Antibody variants against a YCII-related protein

The target is a YCII-related domain-containing protein from Bacillota. Its binding site is a mostly helical surface that mixes charged and hydrophobic side chains.

Target sequence: MILYAAILKTIDPKKDAEILDVHKAYLQKYIDEGKIFAKGPFTDHSGGLVIYKVDSYEEAKKLAENDPAVLEKSRTLTLKEWRSNIE

The binder is an antibody Fv, numbered sequentially along each chain rather than by an antibody convention.

Starting design: VH: EVQLVQSGAEVKKPGSSVKVSCKASGGTFILSDFSWVRQAPGQGLEWMGGIDLVLGTANYAQKFQGRVTITADESTSTAYMELSSLRSEDTAVYYCARLTLTDGKNGKQVPSWGQGTLVTVSS VL: NFMLTQPHSVSESPGKTVTISCTRSSGSTGRFVAYWYQQRPGSAPTTVIYRNNERPSGVPDRFSGSIDSSSNSASLTISGLKTEDEADYYCQSFDSSNSRWVFGGGTKLTVL

This is the structural model for those sequences.
Amino acid sequence: MILYAAILKTIDPKKDAEILDVHKAYLQKYIDEGKIFAKGPFTDHSGGLVIYKVDSYEEAKKLAENDPAVLEKSRTLTLKEWRSNIE
Amino acid sequence: EVQLVQSGAEVKKPGSSVKVSCKASGGTFILSDFSWVRQAPGQGLEWMGGIDLVLGTANYAQKFQGRVTITADESTSTAYMELSSLRSEDTAVYYCARLTLTDGKNGKQVPSWGQGTLVTVSS
Amino acid sequence: NFMLTQPHSVSESPGKTVTISCTRSSGSTGRFVAYWYQQRPGSAPTTVIYRNNERPSGVPDRFSGSIDSSSNSASLTISGLKTEDEADYYCQSFDSSNSRWVFGGGTKLTVL
């Protein structure tokens, strides 16, 4: 299936800590709605990965860019369309 | 702490339309969506549809597809539900709800319901 | 296309414990996230449980919620029943395939 990988790199750790709970609440909303397939922090503390399950790149882009961590510039975003072998 | 205040009761004629507003105060508007739920006299809660403010997209229950329009104005923190081609069976209390609200500081979700808006459809 | 089934009514004496079930229809898949609402006569619903087992501020800790994945069900448990708990109770979840809300039919709780 086609999924969308949002690679988040932490660039402002102080800001990131201030908004972490808001960032988690944002992700939890879309987890509950089935629009996030998987997410988690990288073990080296460099940031995290969010895998969106949505119908288009444009939809994934709206969700990823409106993540509080991206809006507040505590993290940078790289978004990739991923043709996975997951069914 | 987060409040949803709805517009007042309305009396409408069959075939007309009604537009109900729901103003949110408190919380962070961008981390929430609005849902519209109605309750006919003596009946249970019935979901009509909702809007995702990030995606700017509305989602409708099949029963109301083609008759309901849900919109929002982020600048005023207000959501709207418009139901057209009204019939007597549309007489109900119409609620707005937000279950994924946050207080904006702590990321805590604060579920909330509006007070309800009675819409009476009679000739 | 799933449904949530609740008992039509339950009753129990003051001070006792009641559990209200909410069963998701067979064939439903994906995350089961349950919300619970209390509605007293003539009033708007209020949220007593969100996201399975969380209580909003101001809701007594005698209200609790749970999910049982093996039976595809959610439960609202009210311990130490008080006459003020007499109300209609609704469960609600999301159809994750289309992000629609789905309500149960509601349960009338009588405190005898």

At the start, heavy-chain Asp52 forms a salt bridge with target Lys29, while heavy-chain Val54 and Leu55 lie against the helix bearing target Leu63. The light chain meets target Gln28, Ile31, Asp32 and Glu33. All structures and binding effects described here are computed by a model, and none was measured at the bench.

1. What happens with glycine in place of heavy-chain Ser32 and isoleucine in place of heavy-chain Asn106? Prediction: The pair is harmless but brings no gain, so the starting design stays. Gly32 only grazes target Lys29, and position 106 remains at the fringe of target Asp21. Heavy-chain Asp33 also loses its contact with target Lys29. Neither new residue engages the target firmly, which may be why so little changes.

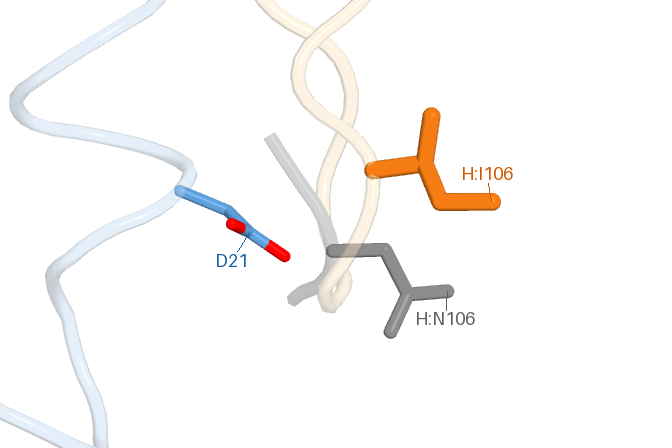
Isoleucine in place of heavy-chain Asn106 near target Asp21, with the old side chain gray, the new one orange and the target blue. Here and below, any dashes link polar atoms that lie close in one sampled model; the text counts only contacts that most of the models share.

2. How does the design fare with valine in place of heavy-chain Ile30 and lysine in place of light-chain Arg31? Prediction: It is about level by the score, and neither replacement is kept. Heavy-chain position 30 has no lasting contact with either side chain. Light-chain Arg31 rests on target Ile31 and lysine does not, which suggests that this contact is dispensable.

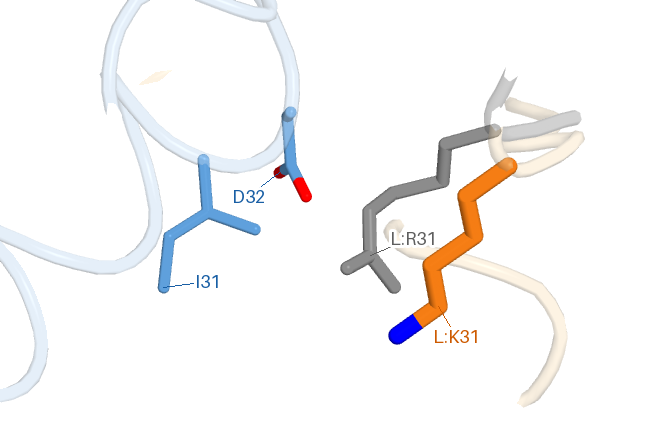
Lysine in place of light-chain Arg31, beside target Ile31 and Asp32.

3. What about tyrosine in place of heavy-chain Asp103, with leucine in place of heavy-chain Gln109? Prediction: Modelled affinity increases, and this becomes the best design so far. Both positions lie in CDR-H3. Asp103 has no stable contact, whereas tyrosine reaches target Ile19, Val22, Pro68 and Glu72. Gln109 only brushes target Ala25, whereas leucine settles against both Ala25 and Lys29. Heavy-chain Leu101 also gains contact with target Val22. The loop probably benefits from covering nonpolar surface, though this variant cannot divide the credit between the replacements.

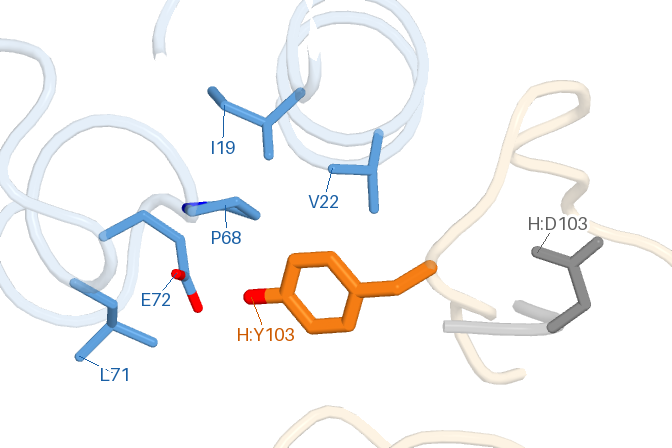
Tyrosine in place of heavy-chain Asp103 among target Ile19, Val22, Pro68, Leu71 and Glu72, with the old binder overlaid on the new pose.

4. What follows from phenylalanine in place of heavy-chain Asp52 and valine in place of heavy-chain Thr102? Prediction: Computed affinity decreases sharply, and the variant is set aside. In CDR-H2, Asp52 supplies a salt bridge to target Lys29 and a hydrogen bond to target Tyr30. Phenylalanine makes neither, lying instead against target Tyr26, Lys29 and Tyr30. Position 102 loses its faint touch on target Val22. The binder shifts, taking heavy-chain Val54 off target Leu63 and heavy-chain Leu55 off target Lys35 and Glu59. The ring may be too bulky here, but this pair alone cannot establish that.

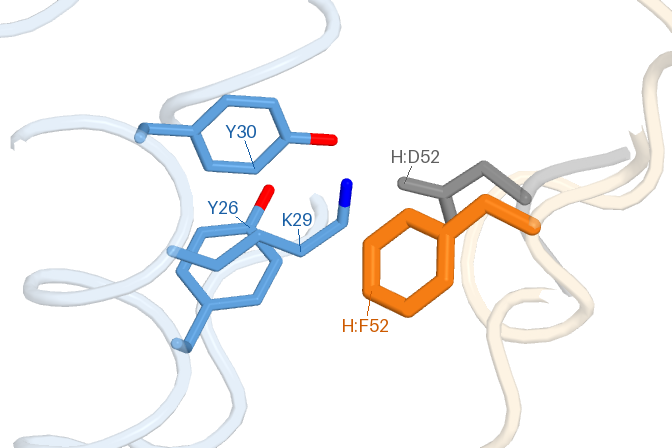
Phenylalanine in place of heavy-chain Asp52 near target Tyr26, Lys29 and Tyr30, with the old binder overlaid on the new pose.

5. And serine in place of heavy-chain Asp52, on its own? Prediction: The replacement is expected to be harmless, though with no advantage it is not adopted. Serine keeps none of the aspartate's contacts, and heavy-chain Leu55 again leaves target Lys35 and Glu59. Light-chain Arg31, however, gains a salt bridge to target Asp32. Either that compensates, or the aspartate's bonds are partly offset by repulsion from nearby target Glu33.

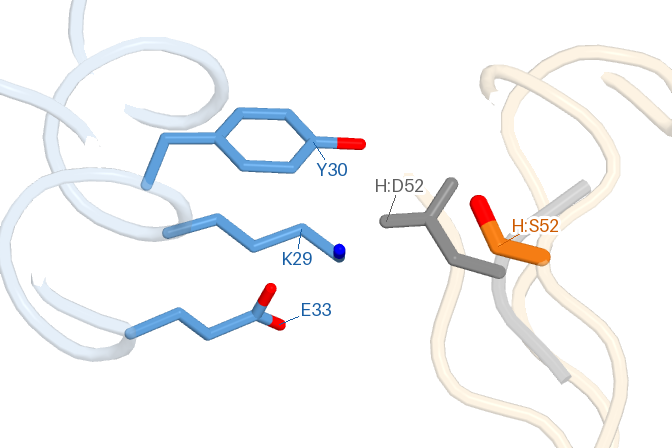
Serine in place of heavy-chain Asp52, with target Lys29, Tyr30 and Glu33.

6. What does valine in place of heavy-chain Thr102 do alone? Prediction: This variant is superior by the score and becomes the best design so far. Both side chains merely skim target Val22, so the contacts do not explain the gain. Exchanging a hydroxyl for a methyl group might favor the shape of CDR-H3. The result also points to phenylalanine as the likely source of trouble in variant 4.

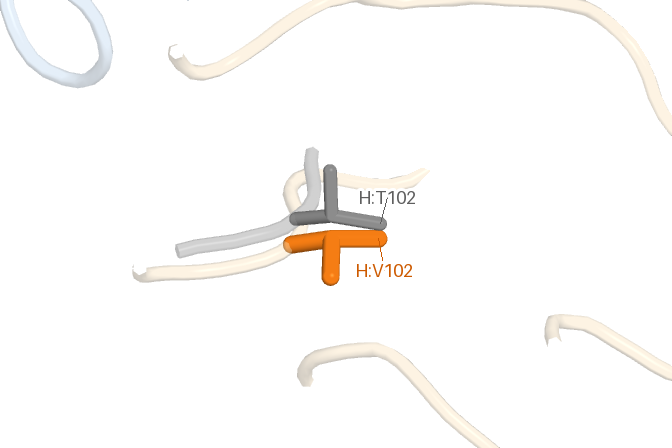
Valine in place of heavy-chain Thr102, with no target residue near enough to be drawn.

7. How does glutamate in place of heavy-chain Asp52 compare? Prediction: Expected affinity decreases, so aspartate stays. Glutamate still touches target Tyr30 but loses the hydrogen bond to it and the salt bridge to target Lys29, while remaining near the negative target Glu33. Heavy-chain Leu31 gains target Tyr26, but heavy-chain Leu55 loses target Lys35 and light-chain Arg31 loses target Ile31. Since serine is tolerated, lost bonds alone are an unlikely explanation. The longer acid probably fits poorly and keeps the repulsion without the compensating bonds.

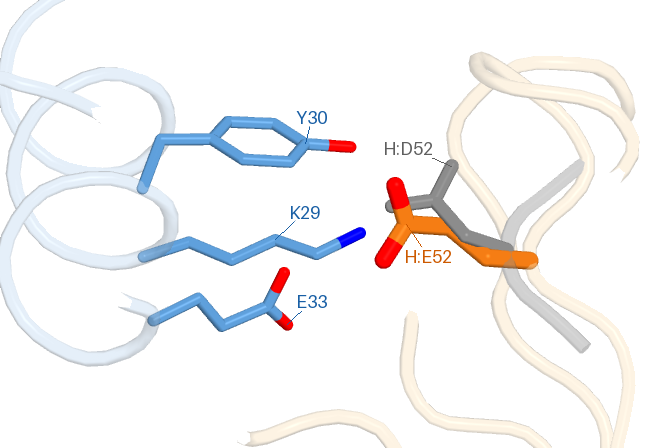
Glutamate in place of heavy-chain Asp52, with target Lys29, Tyr30 and Glu33.

8. What comes of glycine in place of heavy-chain Asp33 together with tyrosine in place of heavy-chain Leu109? Prediction: The pair is harmful in the model and is dropped. In the best design so far, Asp33 of CDR-H1 lies against target Lys29 and forms a salt bridge with it, and glycine does neither. Tyrosine covers target Ala25 and Lys29 as leucine does, and light-chain Phe94 gains contact with target Asp32. The missing salt bridge is a plausible cause, but the bulk of tyrosine could also matter.

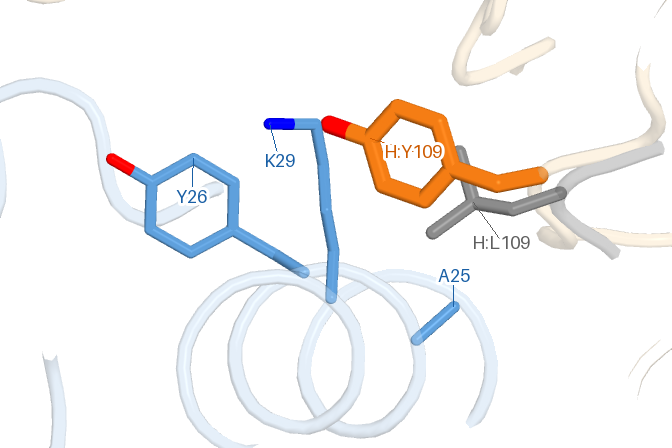
Tyrosine in place of heavy-chain Leu109, beside target Ala25, Tyr26 and Lys29.

9. What is the effect of lysine in place of light-chain Arg51? Prediction: It is inferior by the score, and arginine remains. From CDR-L2, arginine lies along target Gln28 and forms a salt bridge with target Asp32. Lysine hardly reaches the glutamine and makes no bridge. The charge is the same, so the reach and broad guanidinium group of arginine seem to be what counts.

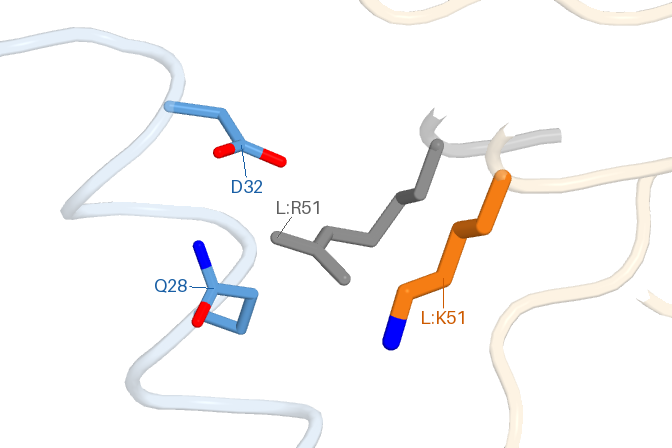
Lysine in place of light-chain Arg51, near target Gln28 and Asp32.

10. What happens with glutamine in place of heavy-chain Leu109, restoring the starting residue? Prediction: Modelled affinity decreases, and leucine is retained. Glutamine still meets target Lys29 but no longer sits against target Ala25. An alanine methyl group presumably suits a hydrocarbon neighbor better than a polar amide. This variant isolates position 109 and supports a share for leucine in the gain of variant 3.

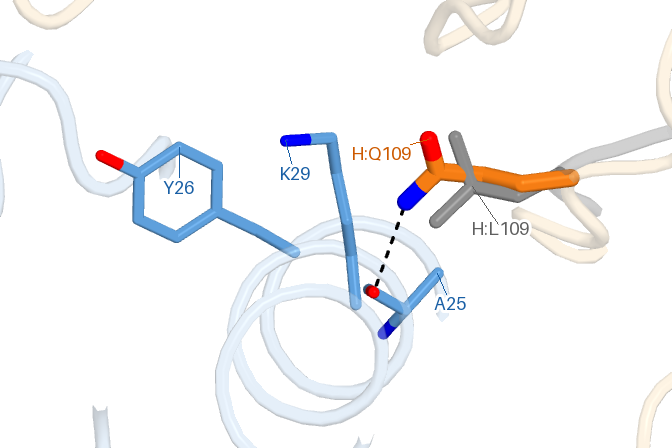
Glutamine in place of heavy-chain Leu109, beside target Ala25, Tyr26 and Lys29.

11. What about arginine in place of heavy-chain Ile30 and leucine in place of light-chain Asn98? Prediction: Together they are helpful in the model, and both enter the best design so far. Ile30 grazes target Asn66, and arginine adds only a light touch on target Leu71. Position 98, in CDR-L3, has no persistent contact before or after, and light-chain Arg31 slips off target Ile31. These contacts do not account for the improvement, and neither replacement can be credited alone.

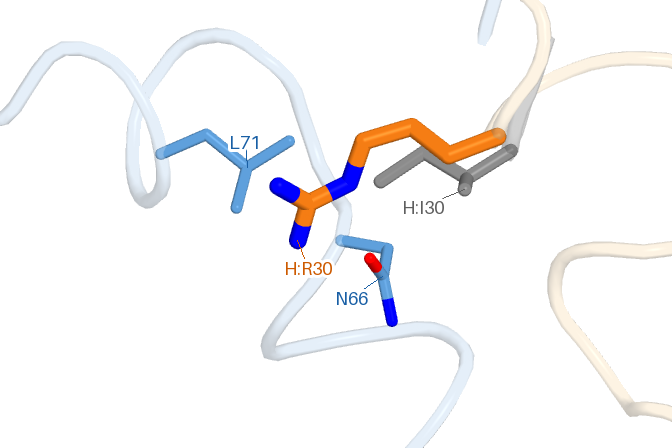
Arginine in place of heavy-chain Ile30, near target Asn66 and Leu71.

12. How does phenylalanine in place of heavy-chain Tyr103 fare? Prediction: Computed affinity is about unchanged, and tyrosine stays. Phenylalanine keeps the contacts with target Ile19, Val22 and Glu72 and adds target Pro68, which tyrosine no longer covers in the best design so far. Light-chain Arg31 returns to target Ile31. The ring appears to do the work, with little need for the hydroxyl.

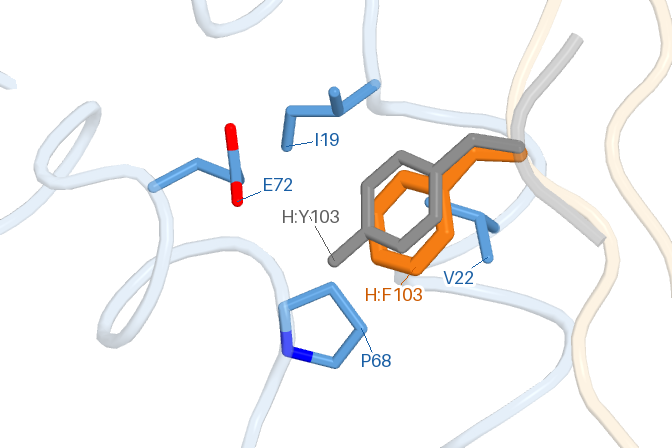
Phenylalanine in place of heavy-chain Tyr103, among target Ile19, Val22, Pro68 and Glu72.

13. What results from isoleucine in place of heavy-chain Tyr103 and threonine in place of light-chain Ser99? Prediction: The variant is inferior by the score and is not carried forward. Isoleucine keeps target Glu72 but loses target Ile19 and Val22. Where serine only brushes target Lys35, threonine hydrogen-bonds to it and rests against both it and target Glu33. Losing the ring's hydrophobic coverage may outweigh those additions, although neither replacement is tested separately.

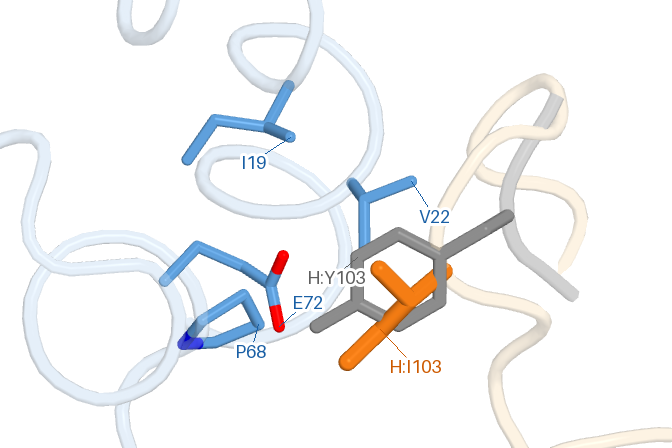
Isoleucine in place of heavy-chain Tyr103, among target Ile19, Val22, Pro68 and Glu72.

14. And isoleucine in place of light-chain Phe94? Prediction: The replacement is expected to be harmless, and the best design so far stands. Phenylalanine, in CDR-L3, leans on target Glu33, which isoleucine scarcely reaches. A nonpolar ring against an acidic side chain probably contributes little, so weakening that contact costs little.

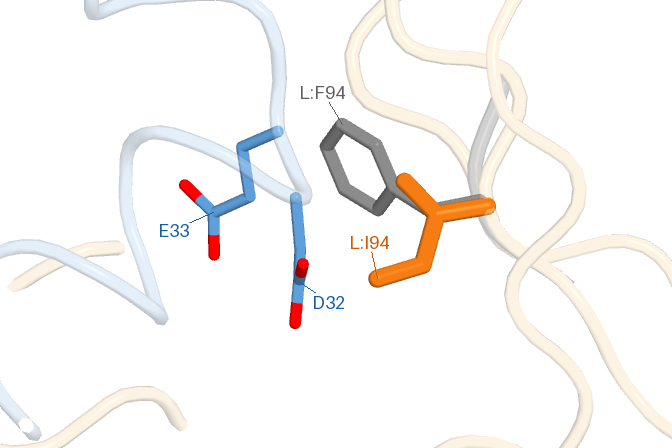
Isoleucine in place of light-chain Phe94, near target Asp32 and Glu33.

15. What does phenylalanine in place of light-chain Tyr35 do? Prediction: Expected affinity decreases, so tyrosine is kept. Its marginal contact with target Asp32 disappears, and CDR-H3 loosens: heavy-chain Leu99, Leu101 and Tyr103 lose target Lys29, Val22 and Ile19, respectively. Heavy-chain Arg30 settles onto target Leu71 and light-chain Arg51 onto target Asp32, apparently without making up the loss. The hydroxyl may help position the neighboring loop, even though this tyrosine hardly meets the target.

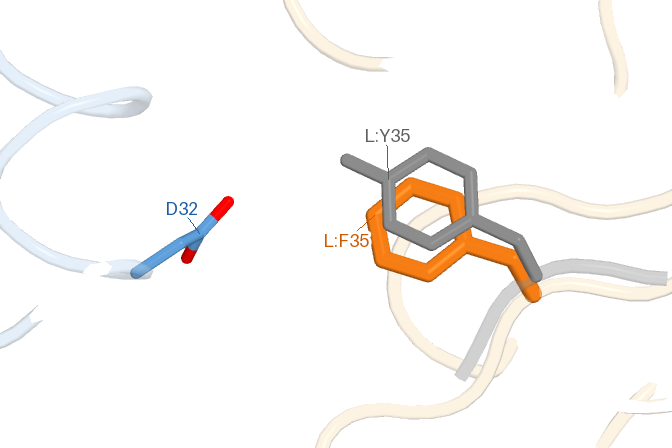
Phenylalanine in place of light-chain Tyr35, near target Asp32.

The best design overall is variant 11, which is far superior to the start by the score. It carries heavy-chain Arg30, Val102, Tyr103 and Leu109, together with light-chain Leu98, and its interface is predicted with confidence.

Final design: VH: EVQLVQSGAEVKKPGSSVKVSCKASGGTFRLSDFSWVRQAPGQGLEWMGGIDLVLGTANYAQKFQGRVTITADESTSTAYMELSSLRSEDTAVYYCARLTLVYGKNGKLVPSWGQGTLVTVSS VL: NFMLTQPHSVSESPGKTVTISCTRSSGSTGRFVAYWYQQRPGSAPTTVIYRNNERPSGVPDRFSGSIDSSSNSASLTISGLKTEDEADYYCQSFDSSLSRWVFGGGTKLTVL

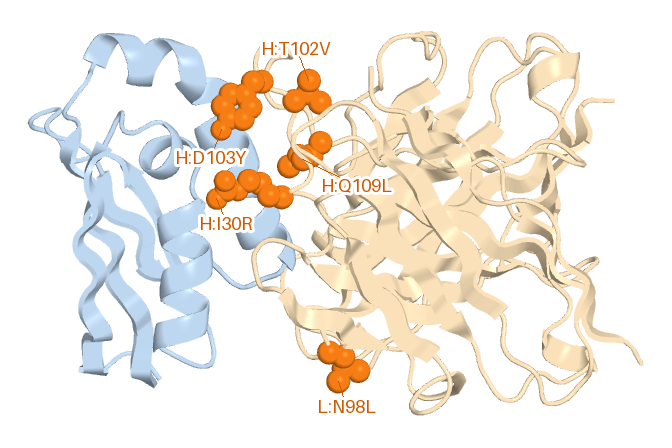
The whole final complex, with the target pale blue, the binder pale orange and the side chains that differ from the start as orange spheres.

What, then, does this target want from a binder? The predictions favor a hydrophobic CDR-H3 over target Ile19, Val22, Ala25 and Tyr26. That means an aromatic ring at heavy-chain 103, either tyrosine or phenylalanine, and leucine rather than glutamine at heavy-chain 109, alongside heavy-chain Leu101. Heavy-chain Val54 and Leu55 cover the area around target Leu63, though no alternatives are tested there. Heavy-chain Val102 is favored too, as is heavy-chain Arg30 combined with light-chain Leu98, for reasons the contacts leave open.

Beside that patch, the favored design pairs charges: heavy-chain Asp33 and Asp52 with target Lys29, and light-chain Arg31 and Arg51 with target Asp32. Heavy-chain 52 does best with a small side chain, aspartate or serine. The predictions argue against glutamate and probably phenylalanine there, against lysine at light-chain 51, and against removing the hydroxyl of light-chain Tyr35. Glycine at heavy-chain 33, tyrosine at heavy-chain 109 and isoleucine at heavy-chain 103 also call for caution, though each is seen only as part of a pair.